The target is a WGR domain-containing protein from Chromatiaceae.

Target sequence: MYSWIQTEKSLYYQAHLIKDLFGDWTLVSSWGSIDARRGRVRTTGVSSYEAGLERIKAIDRRRRQHGYQCVQGLSTSPTGEKRR

Starting antibody Fv, with the heavy and light chains each numbered sequentially: VH: QVQLQQPGAELVKPGASVKLSCKASGYTFTSYFYHWVKQRPGRGLEWIGRINPSDGDTKYNEKFKSKATLTVDKPSSTAYMQLSSLTSEDSAVYYCARFDTSYYPAFDYWGQGTTLTVSS VL: QAVVTQESALTTSPGETVTLTCRSSTGNRFLLLAANWVQEKPDHLFTGLIGGASNRIPGVPARFSGSLIGDKAALTITGAQTEDEAIYFCALLYRLYWVFGGGTKLTVL

The predicted pose of the binder on its target:
Amino acid sequence: MYSWIQTEKSLYYQAHLIKDLFGDWTLVSSWGSIDARRGRVRTTGVSSYEAGLERIKAIDRRRRQHGYQCVQGLSTSPTGEKRR
Amino acid sequence: QVQLQQPGAELVKPGASVKLSCKASGYTFTSYFYHWVKQRPGRGLEWIGRINPSDGDTKYNEKFKSKATLTVDKPSSTAYMQLSSLTSEDSAVYYCARFDTSYYPAFDYWGQGTTLTVSS
Amino acid sequence: QAVVTQESALTTSPGETVTLTCRSSTGNRFLLLAANWVQEKPDHLFTGLIGGASNRIPGVPARFSGSLIGDKAALTITGAQTEDEAIYFCALLYRLYWVFGGGTKLTVL
């Protein structure tokens, strides 16, 4: 499970890779307001686990460009260490 | 060394205003958001609001919108909170906290708080 | 308005593992994604421990870990030490506001 949050807008984005009953990899994405019980969901087939991970890296880049931070699933650098 | 410096105490009269300071040092002031928190005994912590020092943008808890005004002074690397129309309900410890969103949302460094006493 | 609920007090001993929990009154798990844990020691000494539910803030001892378990955010201290005696607050993001729990007083005997 990979999770992103945008604290200035109270938005979430989640993605996870699942293997279906036929052995095919599927990327399940969901997003919405953290204050709502429901969001939107999209399911996309991927050719392999590695292809799914590349899609997740692309999601991470795009979410960060929109002010999201990854809170689950990807390694993050420590905050406040250096940036002067 | 990251520090947020606050005066230890302020004593004020009912009906007056006070401006509480939070002086940042040891890092780039404009790279972080500054949040303000009220602590009363037995009442826990209440979030007041936050300011983005780079553009002055503010968000407030609705409870404090008419009470608190957040500002910054970039040259002195200082965040301010002005409290107006003081009453005994405003007697509390007030903290500033640095908030980082570079990697994940975090309240990482806190000031030691200012004890505000509104005379009884 | 959401209420954030924590245990009022817990007691542990040096070397033991203890878990503190934090939940919203709405039961909405998405509010936990931004969860923060903050330690208060005497006299008004606040230190950030965990941000974004599970991410340990730089300089925080490795014995502190954050996680999400069902509808709760959890702070686990693995091998508690006497200096861990403190009040622990969680904060959740609700409707663009931060809401703090009432704090858990941890006693280490």

Every structure described here is a prediction, and every statement about binding is inferred from those predictions without any measurement.

The design heavy T101->L/light G27->Q ranks about level with the starting antibody, which remains the reference. In CDR-H3, leucine at heavy 101 lies against target Q69 and hydrogen bonds to it through the main chain, just as threonine does. A main-chain bond needs no particular side chain, which may explain the tolerance. In CDR-L1, light 27 only grazes target R37 as either glycine or glutamine.

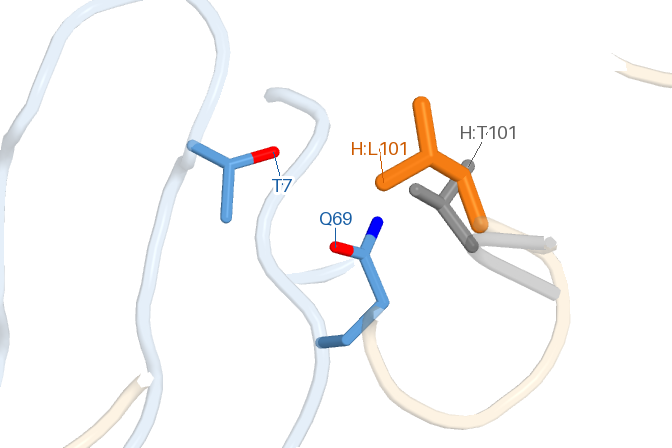
Heavy T101->L is shown with target T7 and Q69, with the old side chain in gray, the new one in orange and target residues in blue. Here and below, any dashes link polar atoms that lie close in one sampled model; the text counts only contacts that most of the models share.

With heavy R98->T, computed binding is essentially unchanged, and the reference is kept. Neither residue at this CDR-H3 position makes lasting contact with the target, so the arginine's charge appears to contribute little. Elsewhere, light L33 loses its contact with target V71 at no evident cost.

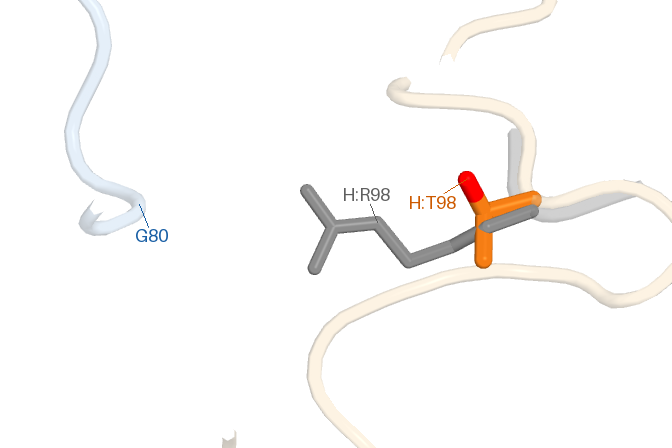
Heavy R98->T is shown with target G80.

Heavy Y32->V/light L33->T ranks lower than the reference and is set aside. Heavy 32, in CDR-H1, goes from no stable contact to a marginal one with target P78. Light 33, in CDR-L1, trades nonpolar packing against target V71 for a hydrogen bond to target Q14. The antibody shifts on the target, separating light L93 from target I34 and breaking the main-chain bond from light R95 to target D35. The new hydrogen bond, and the relief of a like-charge approach between heavy D57 and target E8, apparently fail to compensate. Either replacement could be responsible for the shift.

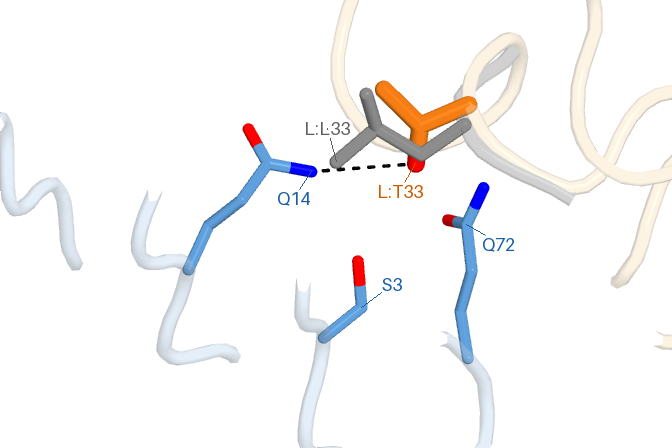
Light L33->T is shown with target S3, Q14 and Q72, with the old binder superimposed on the new pose.

The calculation is indifferent to heavy Y103->I/light T26->Q, so the reference stands. In CDR-H3, the tyrosine at heavy 103 rests on target P78, whereas isoleucine meets target K82. In CDR-L1, light 26 gives up its main-chain bond to target R37. Meanwhile, light N28 gains a bond to the backbone of target D35, and light L33 reaches target I5. These gains and losses may roughly cancel.

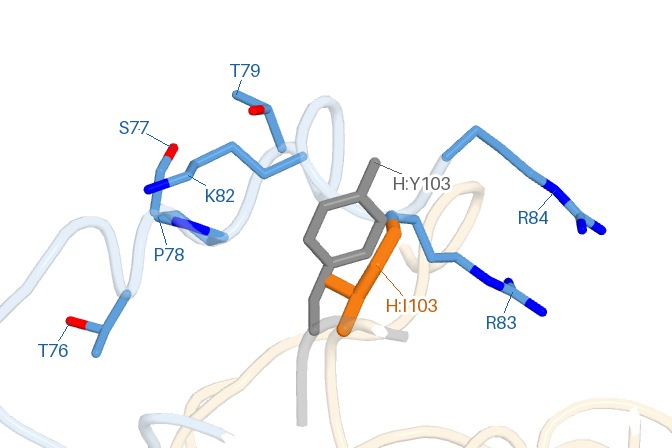
Heavy Y103->I is shown with target T76, S77, P78, T79, K82, R83 and R84.

For heavy Y103->G/heavy Y104->K, computed binding goes up, and this design becomes the reference. The two CDR-H3 tyrosines lie against target P78 and T76, respectively. In their place, heavy G103 bonds through its main chain to target Q69, and heavy K104 bonds to the backbone of target C70. Glycine permits tight turns and close approach, while lysine offers a long, flexible donor suited to a backbone carbonyl.

The surrounding loop also adjusts. Heavy D100 adds a main-chain bond to target Q69, heavy F99 meets target T7, and heavy P105 exchanges target T7 for Q69. Light L33 leaves target V71, and heavy D57 no longer sits close to the like charge of target E8. The gain plausibly comes from seating CDR-H3 along the target strand from Q69 to V71, although the share of each replacement is unknown.

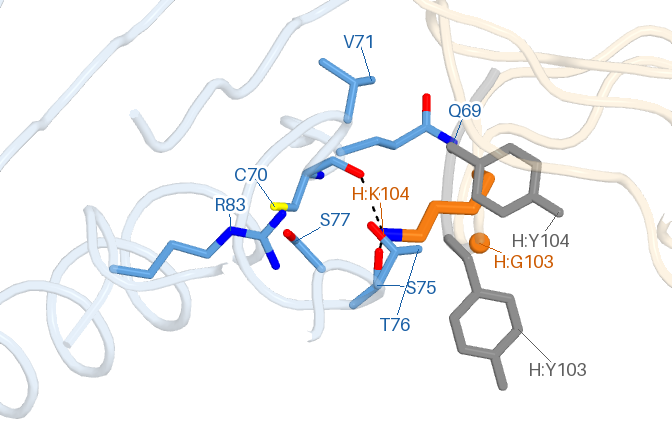
Heavy Y103->G/heavy Y104->K is shown with target Q69, C70, V71, S75, T76, S77 and R83.

Light L33->F/light G52->I is strongly disfavored by the calculation and is not retained. In the reference, light L33 fits against target I5 and Y12, and light G52, in CDR-L2, lies just within reach of target V71. The new design cannot be placed reliably on the target, so its contacts are unknown. Both replacements add bulk, making crowding a reasonable but unconfirmed explanation.

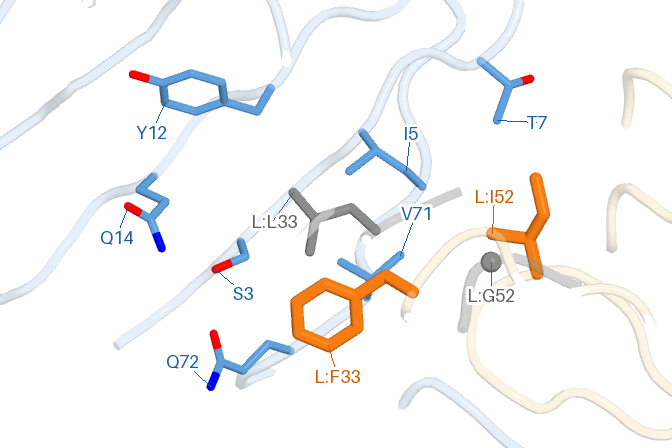
Light L33->F/light G52->I is shown with target S3, I5, T7, Y12, Q14, V71 and Q72.

Computed binding drops sharply with light L93->Q/light R95->G, leaving the reference in place. In CDR-L3, light L93 spans target T7 and I34. Glutamine stays against target T7 and bonds to its backbone, but loses the nonpolar contact with target I34. Glycine at light 95 keeps the main-chain bond to target D35 and adds another to target S10, while giving up the arginine's packing against D35. Further away, heavy K59 releases target E8, and heavy K104 releases target C70. The added hydrogen bonds seem a poor exchange for the lost packing and the disturbed heavy-chain contacts.

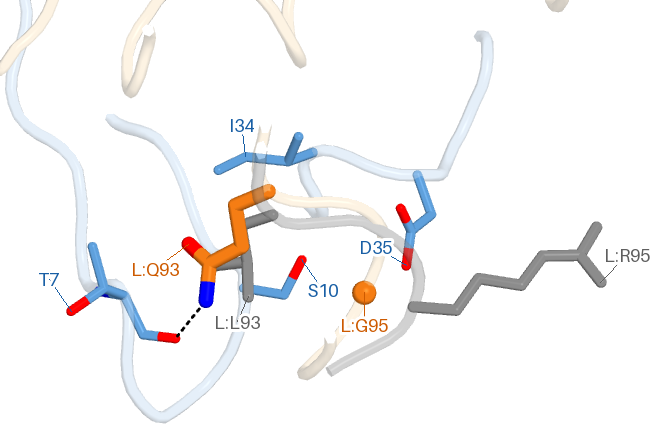
Light L93->Q/light R95->G is shown with target T7, S10, I34 and D35.

Heavy K104->S/light G52->I ranks far below the reference and is discarded. No dependable arrangement of the complex emerges. Serine is probably too short to reproduce the bond from heavy K104 to the backbone of target C70, and isoleucine adds a branched side chain beside target V71. Both designs containing light I52 fare very poorly, which suggests limited room there, but each also carries another replacement.

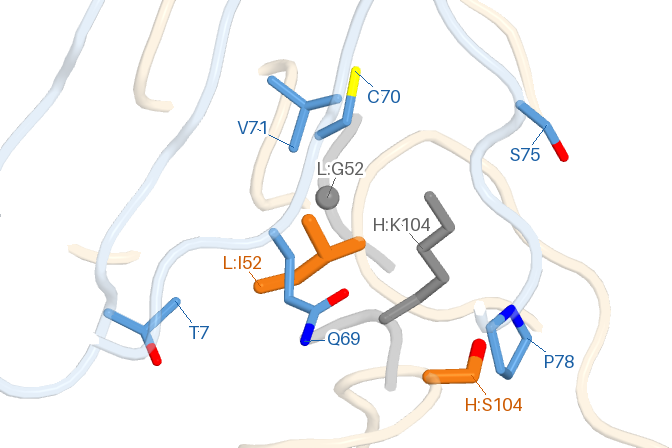
Heavy K104->S/light G52->I is shown with target T7, Q69, C70, V71, S75 and P78.

With light N55->G/light L93->D, computed binding falls steeply, and the reference is unchanged. The predicted placement is too uncertain to read contacts from. Glycine removes the amide with which light N55, in CDR-L2, bonds to the backbone of target V71. Aspartate puts a negative charge where light L93 lies against target T7 and I34, with target E8 and D35 next to them in sequence. Either change could destabilize the modelled interface.

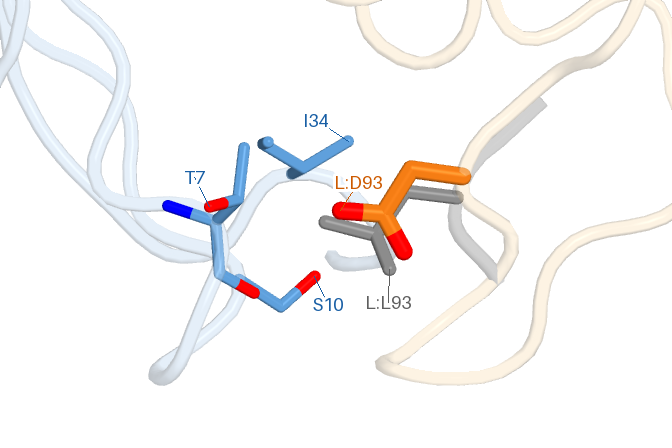
Light L93->D is shown with target T7, S10 and I34.

The calculation heavily disfavors heavy T101->G/heavy K104->E, and neither replacement is adopted. Glycine at heavy 101 preserves the main-chain bond to target Q69, as leucine does. Glutamate at heavy 104 loses the bond to target C70 and only brushes target Q69 and K82, while light N55 loses its bond to target V71. A carboxylate cannot donate a hydrogen bond to a backbone carbonyl, so the charge reversal is the likelier cause. Added loop flexibility from the glycine may also contribute.

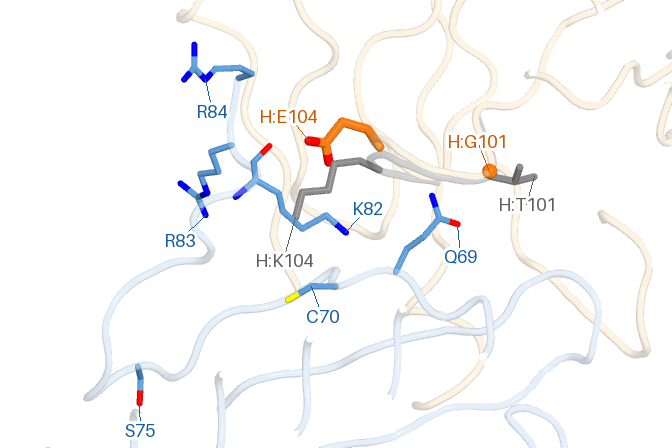
Heavy T101->G/heavy K104->E is shown with target Q69, C70, S75, K82, R83 and R84.

Heavy G103->Q/light L31->W ranks lower, so the reference holds. Glutamine at heavy 103 loses the main-chain bond to target Q69, consistent with glycine allowing a closer approach. In CDR-L1, light L31 lies against target I34 and D35, whereas tryptophan keeps the I34 contact and hydrogen bonds to D35. Light N28, however, loses its bonds to the backbone of target D35 and A36, perhaps displaced by the larger ring. Heavy P105 takes over the target T7 contact from heavy F99, and light A34 meets target I5. The decline cannot be assigned to one replacement.

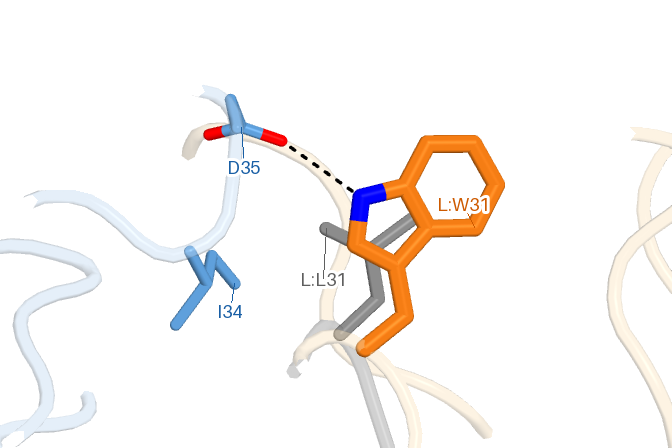
Light L31->W is shown with target I34 and D35.

Light N55->D lowers computed binding and is not carried forward. Aspartate is nearly the same shape as asparagine, but it carries a negative charge and lacks the amide donor. The bond to the backbone of target V71 disappears, leaving only glancing contact with target C70 and V71. Light N28 also loses its bonds to target D35 and A36, while light A34 gains contact with target I5. Because this replacement is made alone, it gives direct support for asparagine at light 55, probably as a hydrogen-bond donor.

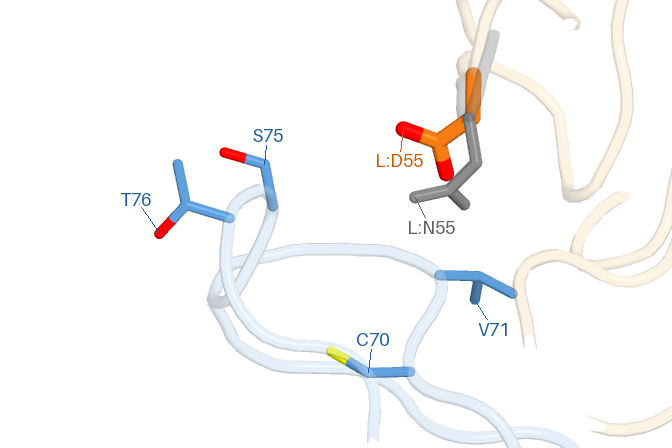
Light N55->D is shown with target C70, V71, S75 and T76.

Light L96->G is favored by the calculation and becomes the reference. In CDR-L3, the leucine lies against target K9 and S10 and bonds to S10 through its main chain. Glycine only skims target S10 and D35. The gain belongs to this replacement, but the contacts do not explain it. Relief of crowding or backbone strain in the loop is one possibility.

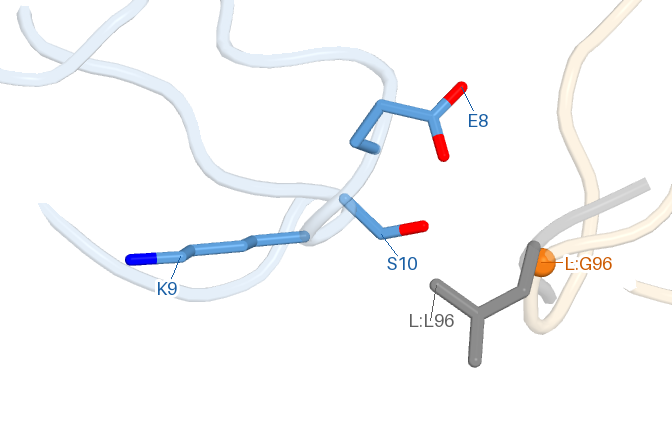
Light L96->G is shown with target E8, K9 and S10.

Light N55->S/light L93->R ranks much lower than the reference and is dropped. The shorter serine at light 55 loses both the hydrogen bond and the packing with target V71. Arginine at light 93 retains contact with target T7 and I34, and adds bonds to target S10 and the backbone of T7 and E8. However, heavy K59 loses its salt bridge to target E8, and heavy K104 its bond to target C70. As with glutamine at light 93, extra polar contacts do not rescue the design, although the change at light 55 could account for much of the loss.

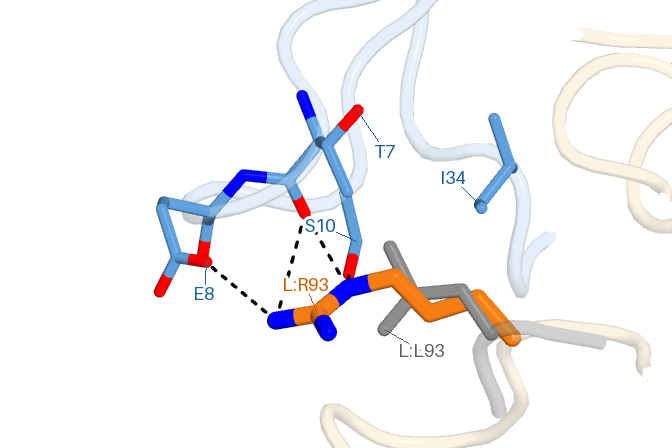
Light L93->R is shown with target T7, E8, S10 and I34.

Heavy S102->R leaves computed binding about where it is, and the reference does not change. This CDR-H3 serine is in marginal contact with target Q69, and arginine only fringes target R64 and Q69. The position seems peripheral enough to accept a long, charged side chain without benefit or penalty.

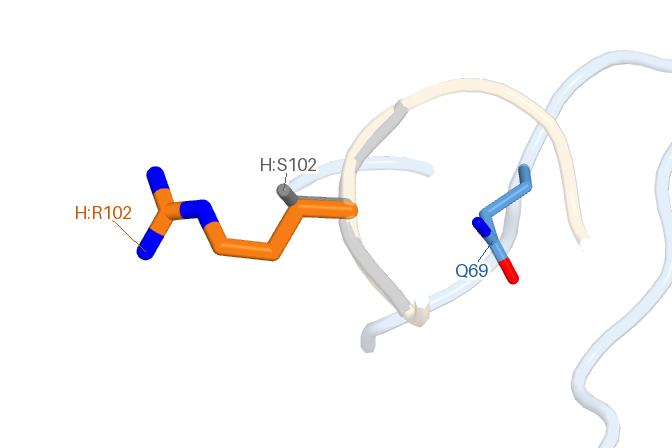
Heavy S102->R is shown with target Q69.

The design light F30->L/light Y94->I ranks higher and takes over as the reference. In CDR-L1, leucine at light 30 occupies the same nonpolar patch as phenylalanine, formed by target Y12 and I34. In CDR-L3, light 94 hardly meets target D35 with either side chain. The smaller aliphatic residues may fit better, but the contacts reveal neither the cause nor which replacement matters. Heavy K59 loses its salt bridge to target E8, which suggests that this interaction is dispensable.

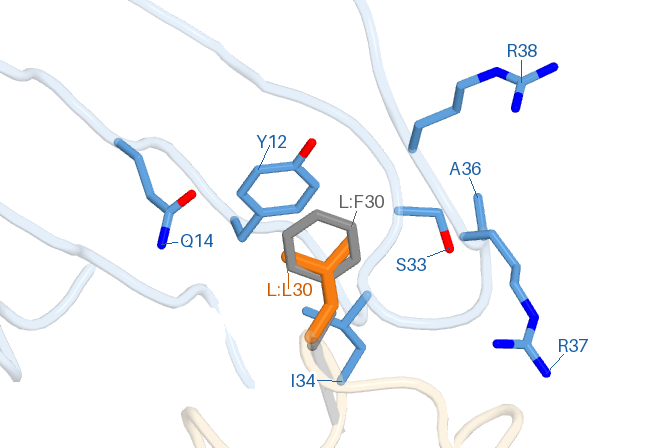
Light F30->L is shown with target Y12, Q14, S33, I34, A36, R37 and R38.

For light L30->M/light W98->T, computed binding goes down markedly, and the reference is retained. Methionine at light 30 preserves the contacts with target Y12 and I34. Light 98, in CDR-L3, loses only a faint contact with target T7. Around them, heavy F99 leaves target T7, heavy P105 leaves target I5, and light L31 leaves target D35. The heavy K59 salt bridge returns, heavy S102 bonds through its main chain to target R64, and light L33 touches target V71, all without offsetting the decline. The large tryptophan may support the neighboring loops from within the antibody, although its role is not isolated.

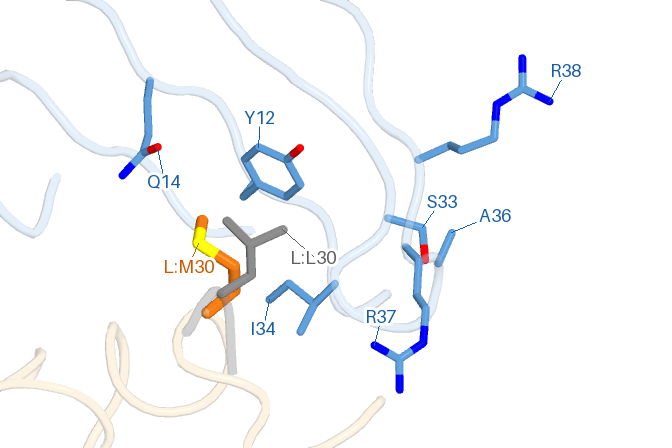
Light L30->M is shown with target Y12, Q14, S33, I34, A36, R37 and R38.

The best design overall combines heavy Y103->G/heavy Y104->K with light F30->L/light Y94->I/light L96->G. It ranks far above the starting antibody, and its interface is predicted with confidence.

Final sequence: VH: QVQLQQPGAELVKPGASVKLSCKASGYTFTSYFYHWVKQRPGRGLEWIGRINPSDGDTKYNEKFKSKATLTVDKPSSTAYMQLSSLTSEDSAVYYCARFDTSGKPAFDYWGQGTTLTVSS VL: QAVVTQESALTTSPGETVTLTCRSSTGNRLLLLAANWVQEKPDHLFTGLIGGASNRIPGVPARFSGSLIGDKAALTITGAQTEDEAIYFCALLIRGYWVFGGGTKLTVL

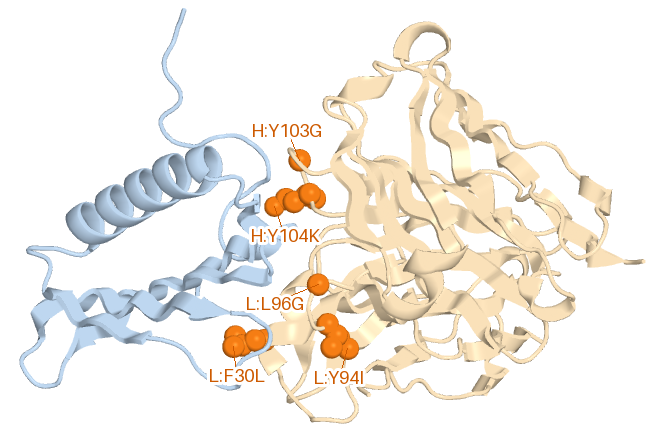
The whole final complex is shown with the target in pale blue, the binder in pale orange and the side chains that differ from the start as orange spheres.

The predictions favor a binder that follows the target strand from Q69 to V71 with hydrogen bonds. The main chain of heavy D100, T101 and G103 engages target Q69, with glycine the preferred residue at heavy 103. A long donor, heavy K104, reaches the backbone of target C70, and the neutral amide of light N55 reaches that of target V71.

Beside this strand, the predictions favor nonpolar side chains, mostly of moderate size. Heavy P105 covers target I5 and V71, heavy F99 meets target T7, and leucines at light 30, 31, 33 and 93 together cover target I5, T7, Y12 and I34. Light N28 and the main chain of light R95 hold the target loop from I34 to A36. Heavy F33 and R50 supply packing and a positive charge for target E8. Glycine is favored over leucine at light 96, whereas heavy 98 and 102 tolerate the replacements tried.

The calculation argues against acidic or shorter residues at heavy 104 and light 55, polar or charged residues at light 93, and threonine or phenylalanine at light 33. It also cautions against added bulk at light 31 or 52 and against removing light W98. Apart from aspartate at light 55, these cautions rest on paired replacements and are less certain. Overall, the predictions favor preserving the nonpolar fit and the bonds along the target strand over adding polar contacts at their expense.